Redesigning a minibinder against a Eubacteriales acetyltransferase

The target was an acetyltransferase from Eubacteriales, or possibly one domain of it, and the binder was a helical miniprotein of 86 residues.

Target sequence: MILKLDECYHNQIIEYLRREEDFNLFAIGDIERYGYDNQFFNIWGDLNTVGEINGLLIQYFDLLTLYSYDNRDMTCFINHISSLPFSNINGKIETLKYIEPYINYDRKRIVNFCILKNRSYLKEYELDSDVKKIRFGKIGKILSLYENINEFQKPTIQSIRENLRTGRGYYIEKDKKIVSMAKSTAESTTHAMIVGVGTHPMYRNKGYATKCIVKLCNNLINEKKKPCLFYDNEDAGKIYKKLGFKEVGQWVIYYV

Starting binder: GRLTNEEVAEEALEILRRARGIFPPEQYEKLERVLRLAKENMSKAIEALKAMEEELESQGGESMSPRVRAVLRYLMRMFRRAEEAQ

Structure prediction before any mutation:
């Protein structure tokens, strides 16, 4: 039975989501931030006859997230999803595959979600002090690096500035240019999302990105934060796995 | 009945304040100004929201996350519904 859930279900919802707390870090944060009494953040549950949650549909404005701990078929939500406006729907690929035939989307993106739980493999890569912390005075050089990396979409100065206020970043400078970097965002007390990992094309294959990631990850782990990231290319995946990142699963995003 | 432009704009501004943390400050300030425009002219506010979305999409990258996109689309639909009710 599909029900809109309110604060009476709070403990049950949180316990359900915490079974995969790493994967559900955004959902848990949104519940804490917005609560249950508003028009733009809503949660519906599929409950069995004894009142246990089989799955959740979470609405964050026009973003829908469908979650099932055991990845069961959640097509029971299809009629409800169809009644809601949304610009994106996402979740674990194992859950979303059941509803994909019913979604009329124009773009699909699959990303791998992975987490670094300890630093055991990082010791092999922490070899020198060329890696520096990004300060506000370096935004111009950071923007220049983005312009030289085809895989990156061009950020605004303000988006870089906000990243530095809500996260941190590390870089390597060569020939008076920033040639490689790694940054974090969405930092909580327990997790941080790694973003903006890249190296200038003329400076690739020298281990610079790896050095930046290692410095960033050590810094985060010292503060008891698990570094996590999404990646969608095989070469990036190889690097992260060598650093000790473990794949949690695949996330799919449908754009409508 | 139906809400006035002032009431719709103030509701949208309160919603935006609750979602402040996902926006770079420049985007937040620009969006706030656009929402206030609805008090005077709902059609112009809708066109400004469309222009803001187009500008952010042309810049690409980290400036237009799925969460930012979701908020912009929600507010635009809210304003379009209000305009249709008039």

The site combined aromatic target residues (Y34, F40, Y60, F61) and L63 with charged and polar ones (D30, R33, D62, S87, N88). The binder met it mainly through helices 1 and 4. Every structure here was modelled, and every gain, loss or neutral effect was a computational estimate, with nothing measured. Each round was built on the best design so far, called the baseline, and compared with it.

1. R69K+A70V changed neighbours in helix 4. Binder R69 had hydrogen-bonded to target N88 and the backbone of S87, while A70 lay against target D62 and L63. The pair was predicted to compromise affinity severely and was dropped. No reliable bound arrangement emerged. A branched valine may have been too bulky for the alanine's space, but its effect could not be separated from the lysine's.

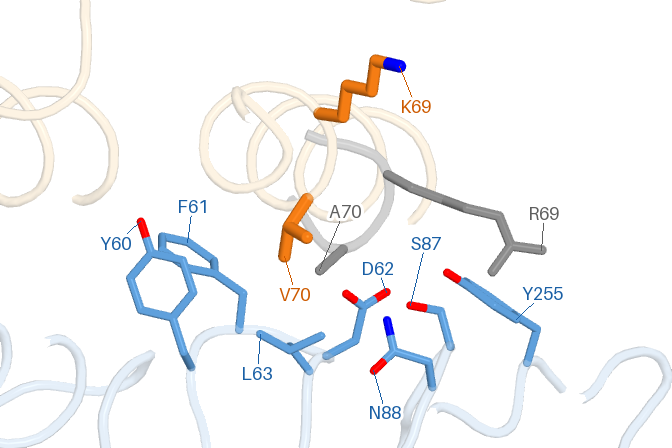
R69K+A70V near target D62, L63, S87 and N88, with old side chains in gray, new ones in orange and target residues in blue. Throughout, dashed lines are the polar contacts of just the one model drawn; the text counts only contacts that most of the models share.

2. G21E+R69Q altered G21 in helix 1, which only grazed target R33, and R69, the partner of target S87 and N88. With these substitutions, predicted affinity rose, and the design became the baseline. E21 lay along R33 and formed a salt bridge with it, while Q69 rested against S87. Binder R67 also reached target F26, and A70 gained a backbone-to-backbone hydrogen bond with target D62. The new charge pair was a plausible cause, though neither substitution was tried alone.

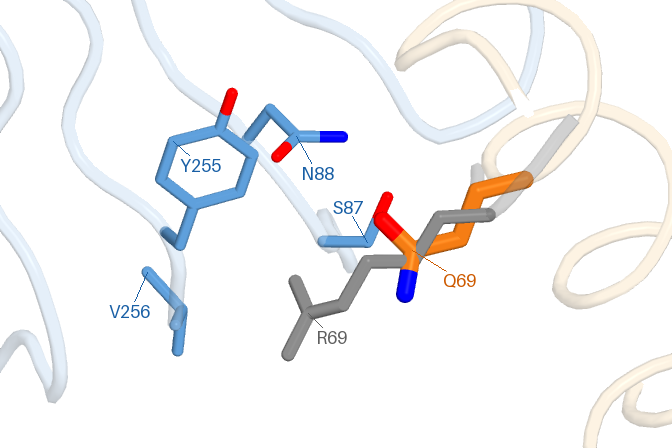
R69Q beside target S87, N88, Y255 and V256.

3. P66V replaced a helix 4 proline that made only glancing contact with target N88 and Y255. After this substitution, the binder was expected to bind much more tightly, and V66 was carried forward. The valine settled against target L63, N88 and Y255. Binder G61 gained a backbone hydrogen bond to target R109, and binder S63 met F230. Valine probably filled this partly hydrophobic patch better, and restoring a backbone NH may have steadied the helix.

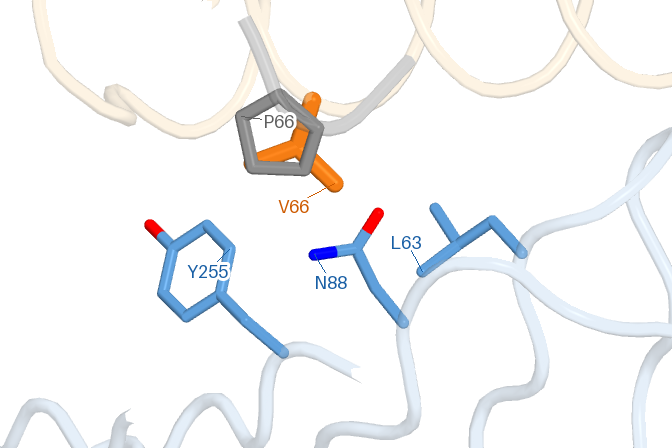
P66V among target L63, N88 and Y255.

4. A19M+E55N changed A19 in helix 1, which sat against target F61, and E55 in helix 3, which had no lasting target contact. Predicted affinity was heavily compromised, and the baseline stood. M19 reached target Y34 as well as F61, and N55 stayed clear. The binder shifted, however, losing the backbone hydrogen bond from R18 to target Y34 and the contacts of E21 with R33 and I22 with Y60. The longer side chain may have pried helix 1 out of position.

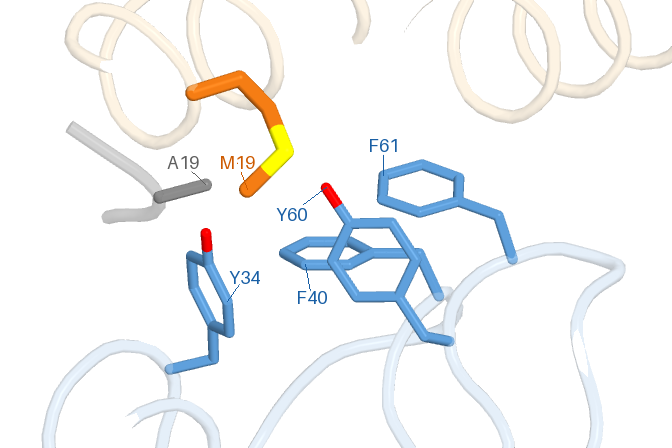
A19M near target Y34, F40, Y60 and F61.

5. A19T+E62K again replaced the alanine against target F61, along with binder E62, a loop residue that brushed target R109 and V195. The pair weakened predicted binding and was not kept. T19 touched target Y34 and F61, and K62 met E151. The binder moved, and its G61 and S63 lost hold of target R109 and F230. Both larger residues at position 19 had now accompanied a shift, suggesting limited room, although the charge reversal could also have been responsible here.

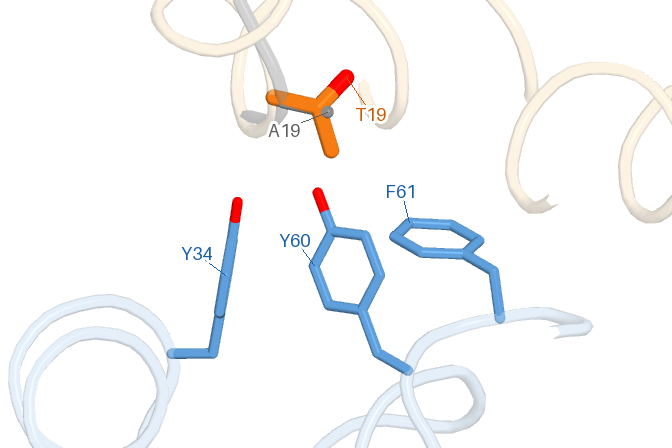
A19T near target Y34, Y60 and F61, with the old binder laid onto the new pose.

6. S58A+R67L changed S58 in helix 3, which had no persistent target contact, and R67 in helix 4, which formed a salt bridge with target D30 and leaned on Y60. Modelled affinity fell sharply, so both were discarded. A58 made no lasting contact either, and L67 kept Y60 but could not pair with D30. The binder repositioned, and new polar contacts through its R18 and R73 came at the expense of those with target Y34, Y60 (through I22) and N88. The missing salt bridge was the likeliest cause.

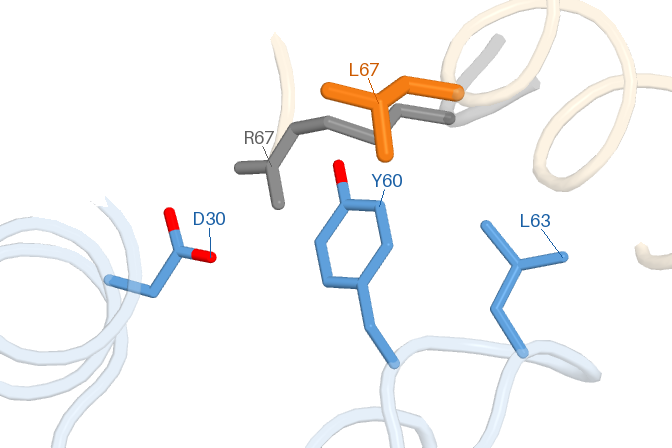
R67L beside target D30, Y60 and L63.

7. G60K+R77Y replaced a binder loop glycine with no stable target contact and a helix 4 arginine that paired with target D62 and touched P85. Afterwards the binder was predicted to bind far more loosely, and the baseline was retained. K60 merely skimmed target E151, F152 and Q153, and Y77 found no regular partner. Binder R73 took over the salt bridge to D62, but in the shifted complex helix 1 lost contacts with target Y34, Y60 and F61. Losing either the arginine's charge or the glycine's flexibility could have explained this.

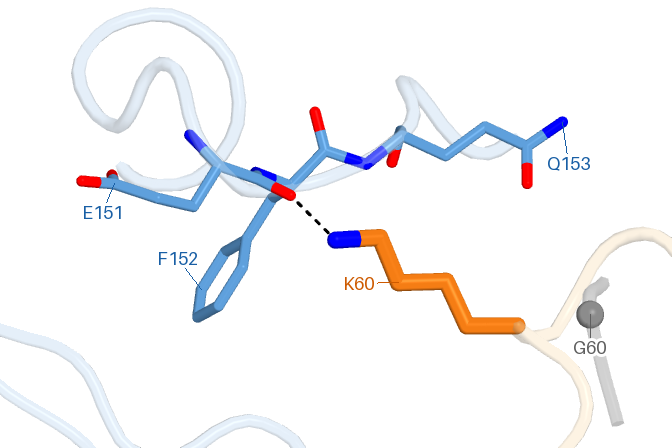
G60K near target E151, F152 and Q153.

8. R67Q+V71L changed the binder's partner for target D30 and Y60, together with a helix 4 valine seated against target Y60 and F61. Computed affinity was badly compromised, and neither substitution was kept. Q67 retained Y60 without the salt bridge, and L71 touched only F61. A polar but neutral residue apparently could not stand in for arginine, though a poorer fit of leucine may have contributed.

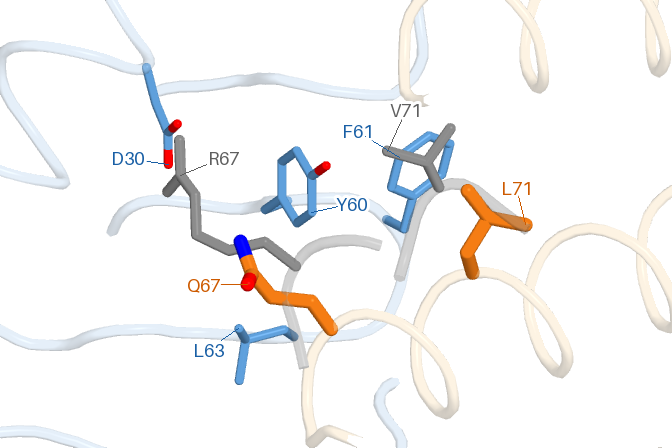
R67Q+V71L among target D30, Y60, F61 and L63.

9. E62Q+A70E altered binder E62, in light contact with target R109 and V195, and A70, which nestled against target L63 and D62 and hydrogen-bonded to the latter's backbone. The pair cut predicted affinity steeply and was set aside. Q62 grazed target M193 and F230. E70 touched target Y60 and L63 and hydrogen-bonded to N88, but the backbone bond disappeared, and the displaced binder lost helix 1 contacts with Y34, Y60 and F61. Glutamate was probably too large for so close an approach.

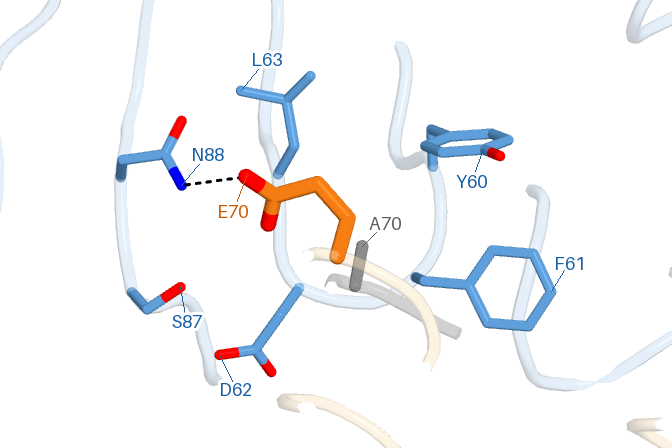
A70E among target Y60, F61, D62, L63, S87 and N88.

10. R67Q+A70V changed the arginine bridging to target D30 and the alanine tucked against target D62 and L63. With this combination, predicted affinity dropped greatly, leaving the baseline unchanged. The model could not place the binder with confidence. Each substitution had already appeared in a much weaker design, consistent with a need for charge at 67 and smallness at 70, without isolating either.

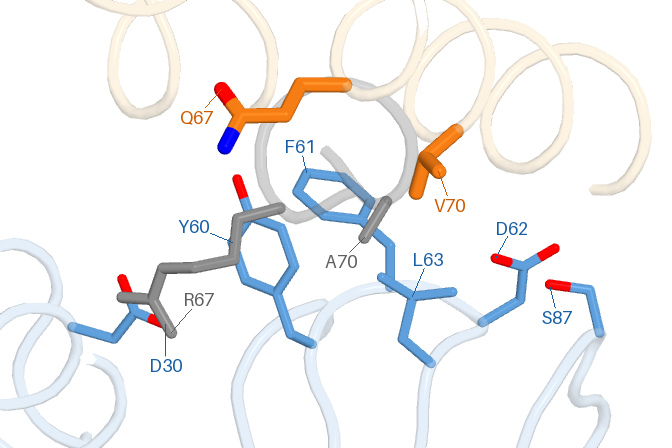
R67Q+A70V near target D30, Y60, D62 and L63.

11. I15L+S63P changed I15 in helix 1, then touching target F61, and binder S63 at the start of helix 4, touching target F230. The resulting binder was expected to bind more tightly and became the baseline. L15 lay against target F40 instead, while P63 kept the F230 contact. Proline suits the first turn of a helix and offers a nonpolar ring to phenylalanine, and leucine favors helices more than isoleucine does. Either could have helped.

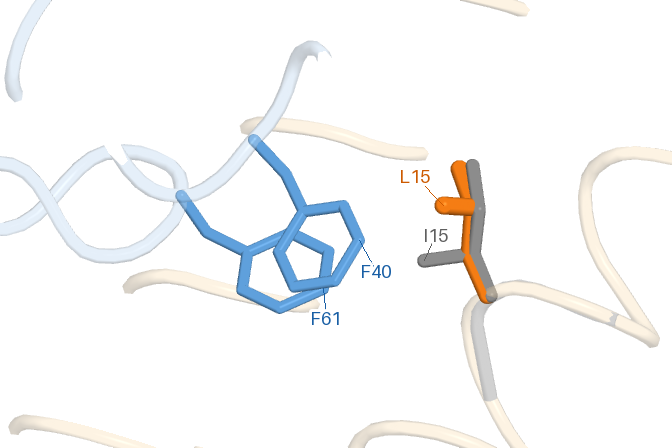
I15L beside target F40 and F61, with the old binder laid onto the new pose.

12. E57D+E62G changed E57 in helix 3, which had no sustained target contact, and binder E62, which brushed target R109. Predicted affinity was essentially unaltered, and the baseline stayed. D57 formed a salt bridge with target R107, G62 lightly touched R109 and I253, and binder R73 hydrogen-bonded to the backbone of target V256. The glutamate at 62 therefore seemed dispensable.

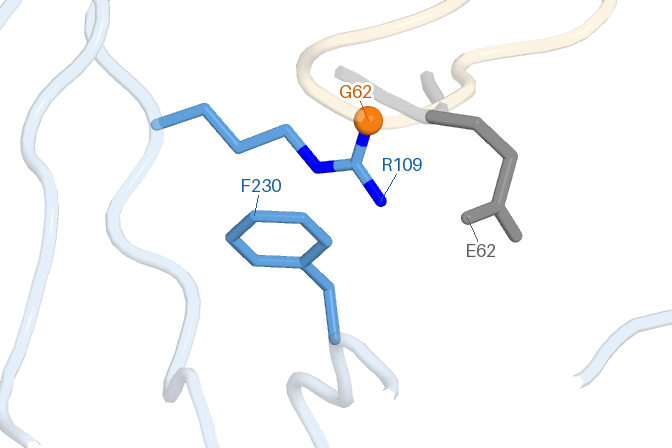
E62G near target R109 and F230.

13. E57D alone shortened the helix 3 glutamate that stood clear of the target. The substitution left predicted affinity about the same and was not adopted. This time D57 only grazed target R107. Binder R73 again reached V256, and E21 hydrogen-bonded to target Y34 while approaching the like-charged D30. The R107 pairing thus looked too fickle to add much.

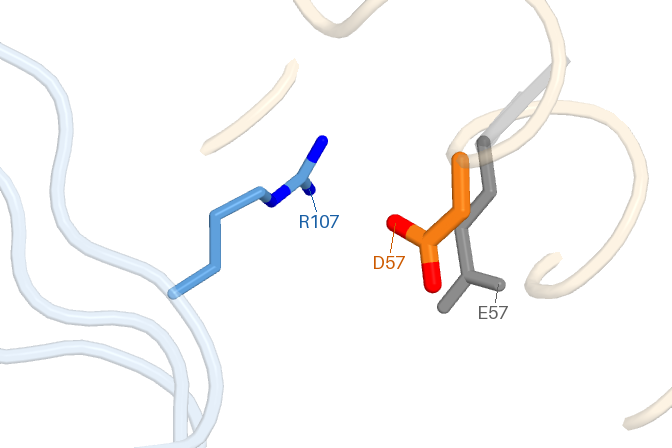
E57D beside target R107.

14. E57D+E83Q changed two binder glutamates, in helices 3 and 4, neither in regular contact with the target. Modelled affinity stayed roughly where it was, as did the baseline. D57 paired with target R107, Q83 remained out of contact, and binder E26 and E29 picked up contacts with target P155, Q158 and S159. These additions were probably too exposed to solvent to matter.

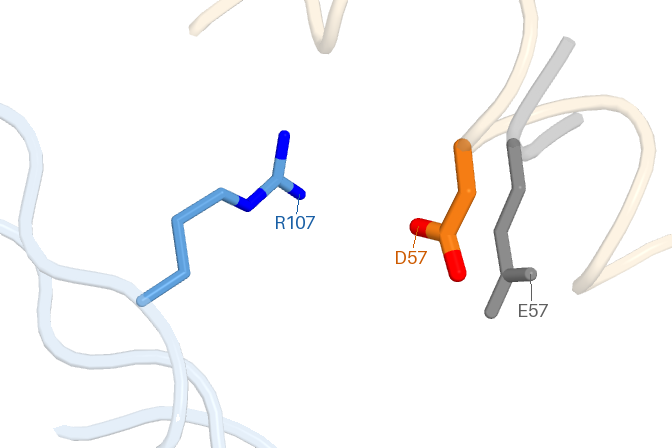
E57D with target R107.

15. Q59H+R67L replaced Q59 in helix 3, which rested on target Q153, and R67, which paired with target D30, touched Y60 and lay near the like-charged R33. The binder was then predicted to bind much more weakly, and the pair was rejected. No trustworthy complex was obtained. The histidine's share was unknown, but every design lacking R67 had fared far worse, pointing again to the D30 salt bridge.

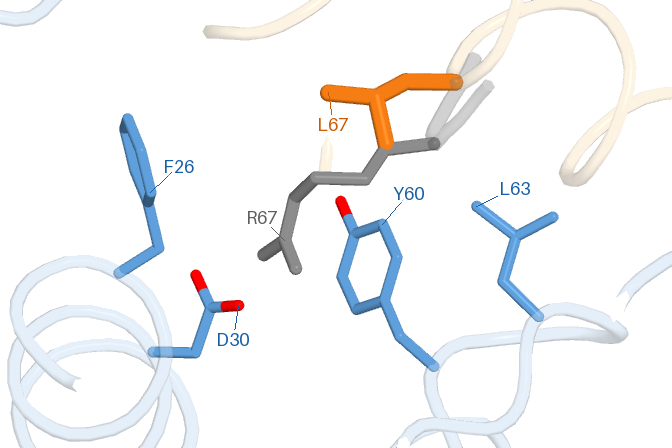
R67L near target F26, D30, Y60 and L63.

The best design overall came from round 11 and carried I15L+G21E+S63P+P66V+R69Q. Its interface was modelled with confidence, and its predicted binding was far better than that of the starting binder.

Final binder: GRLTNEEVAEEALELLRRAREIFPPEQYEKLERVLRLAKENMSKAIEALKAMEEELESQGGEPMSVRVQAVLRYLMRMFRRAEEAQ

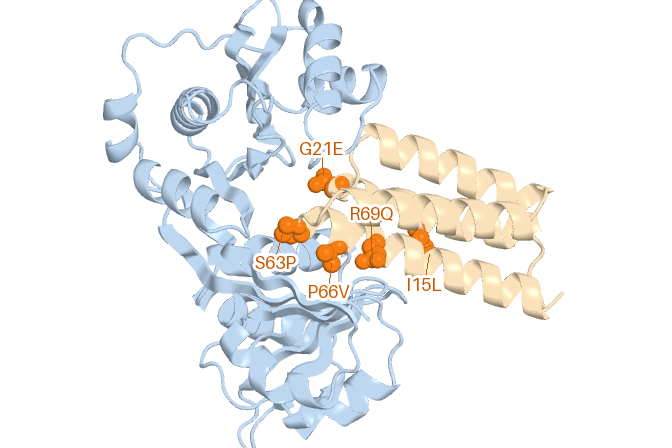
The whole final complex, with the target in pale blue, the binder in pale orange and side chains that differ from the start as orange spheres.

For this target, the predictions favored a hydrophobic centre flanked by charge pairs. The clearest gain was valine at binder position 66, against target L63, N88, I253 and Y255. Binder L15, I22, V71 and Y74 covered the aromatic patch of target F40, Y60 and F61, and P63 met F230. The favored charges were arginine at 67 for target D30, arginine at 77 for target D62 and glutamate at 21 for target R33, while neutral glutamine served at 69 beside target N88. Binder positions 19 and 70 did best as alanine.

Apart from V66, these preferences rested on paired substitutions or modelled contacts. With that caveat, the predictions argued against enlarging 19 or 70, removing the charge at 67 or 77, or pursuing peripheral salt bridges such as the one to target R107.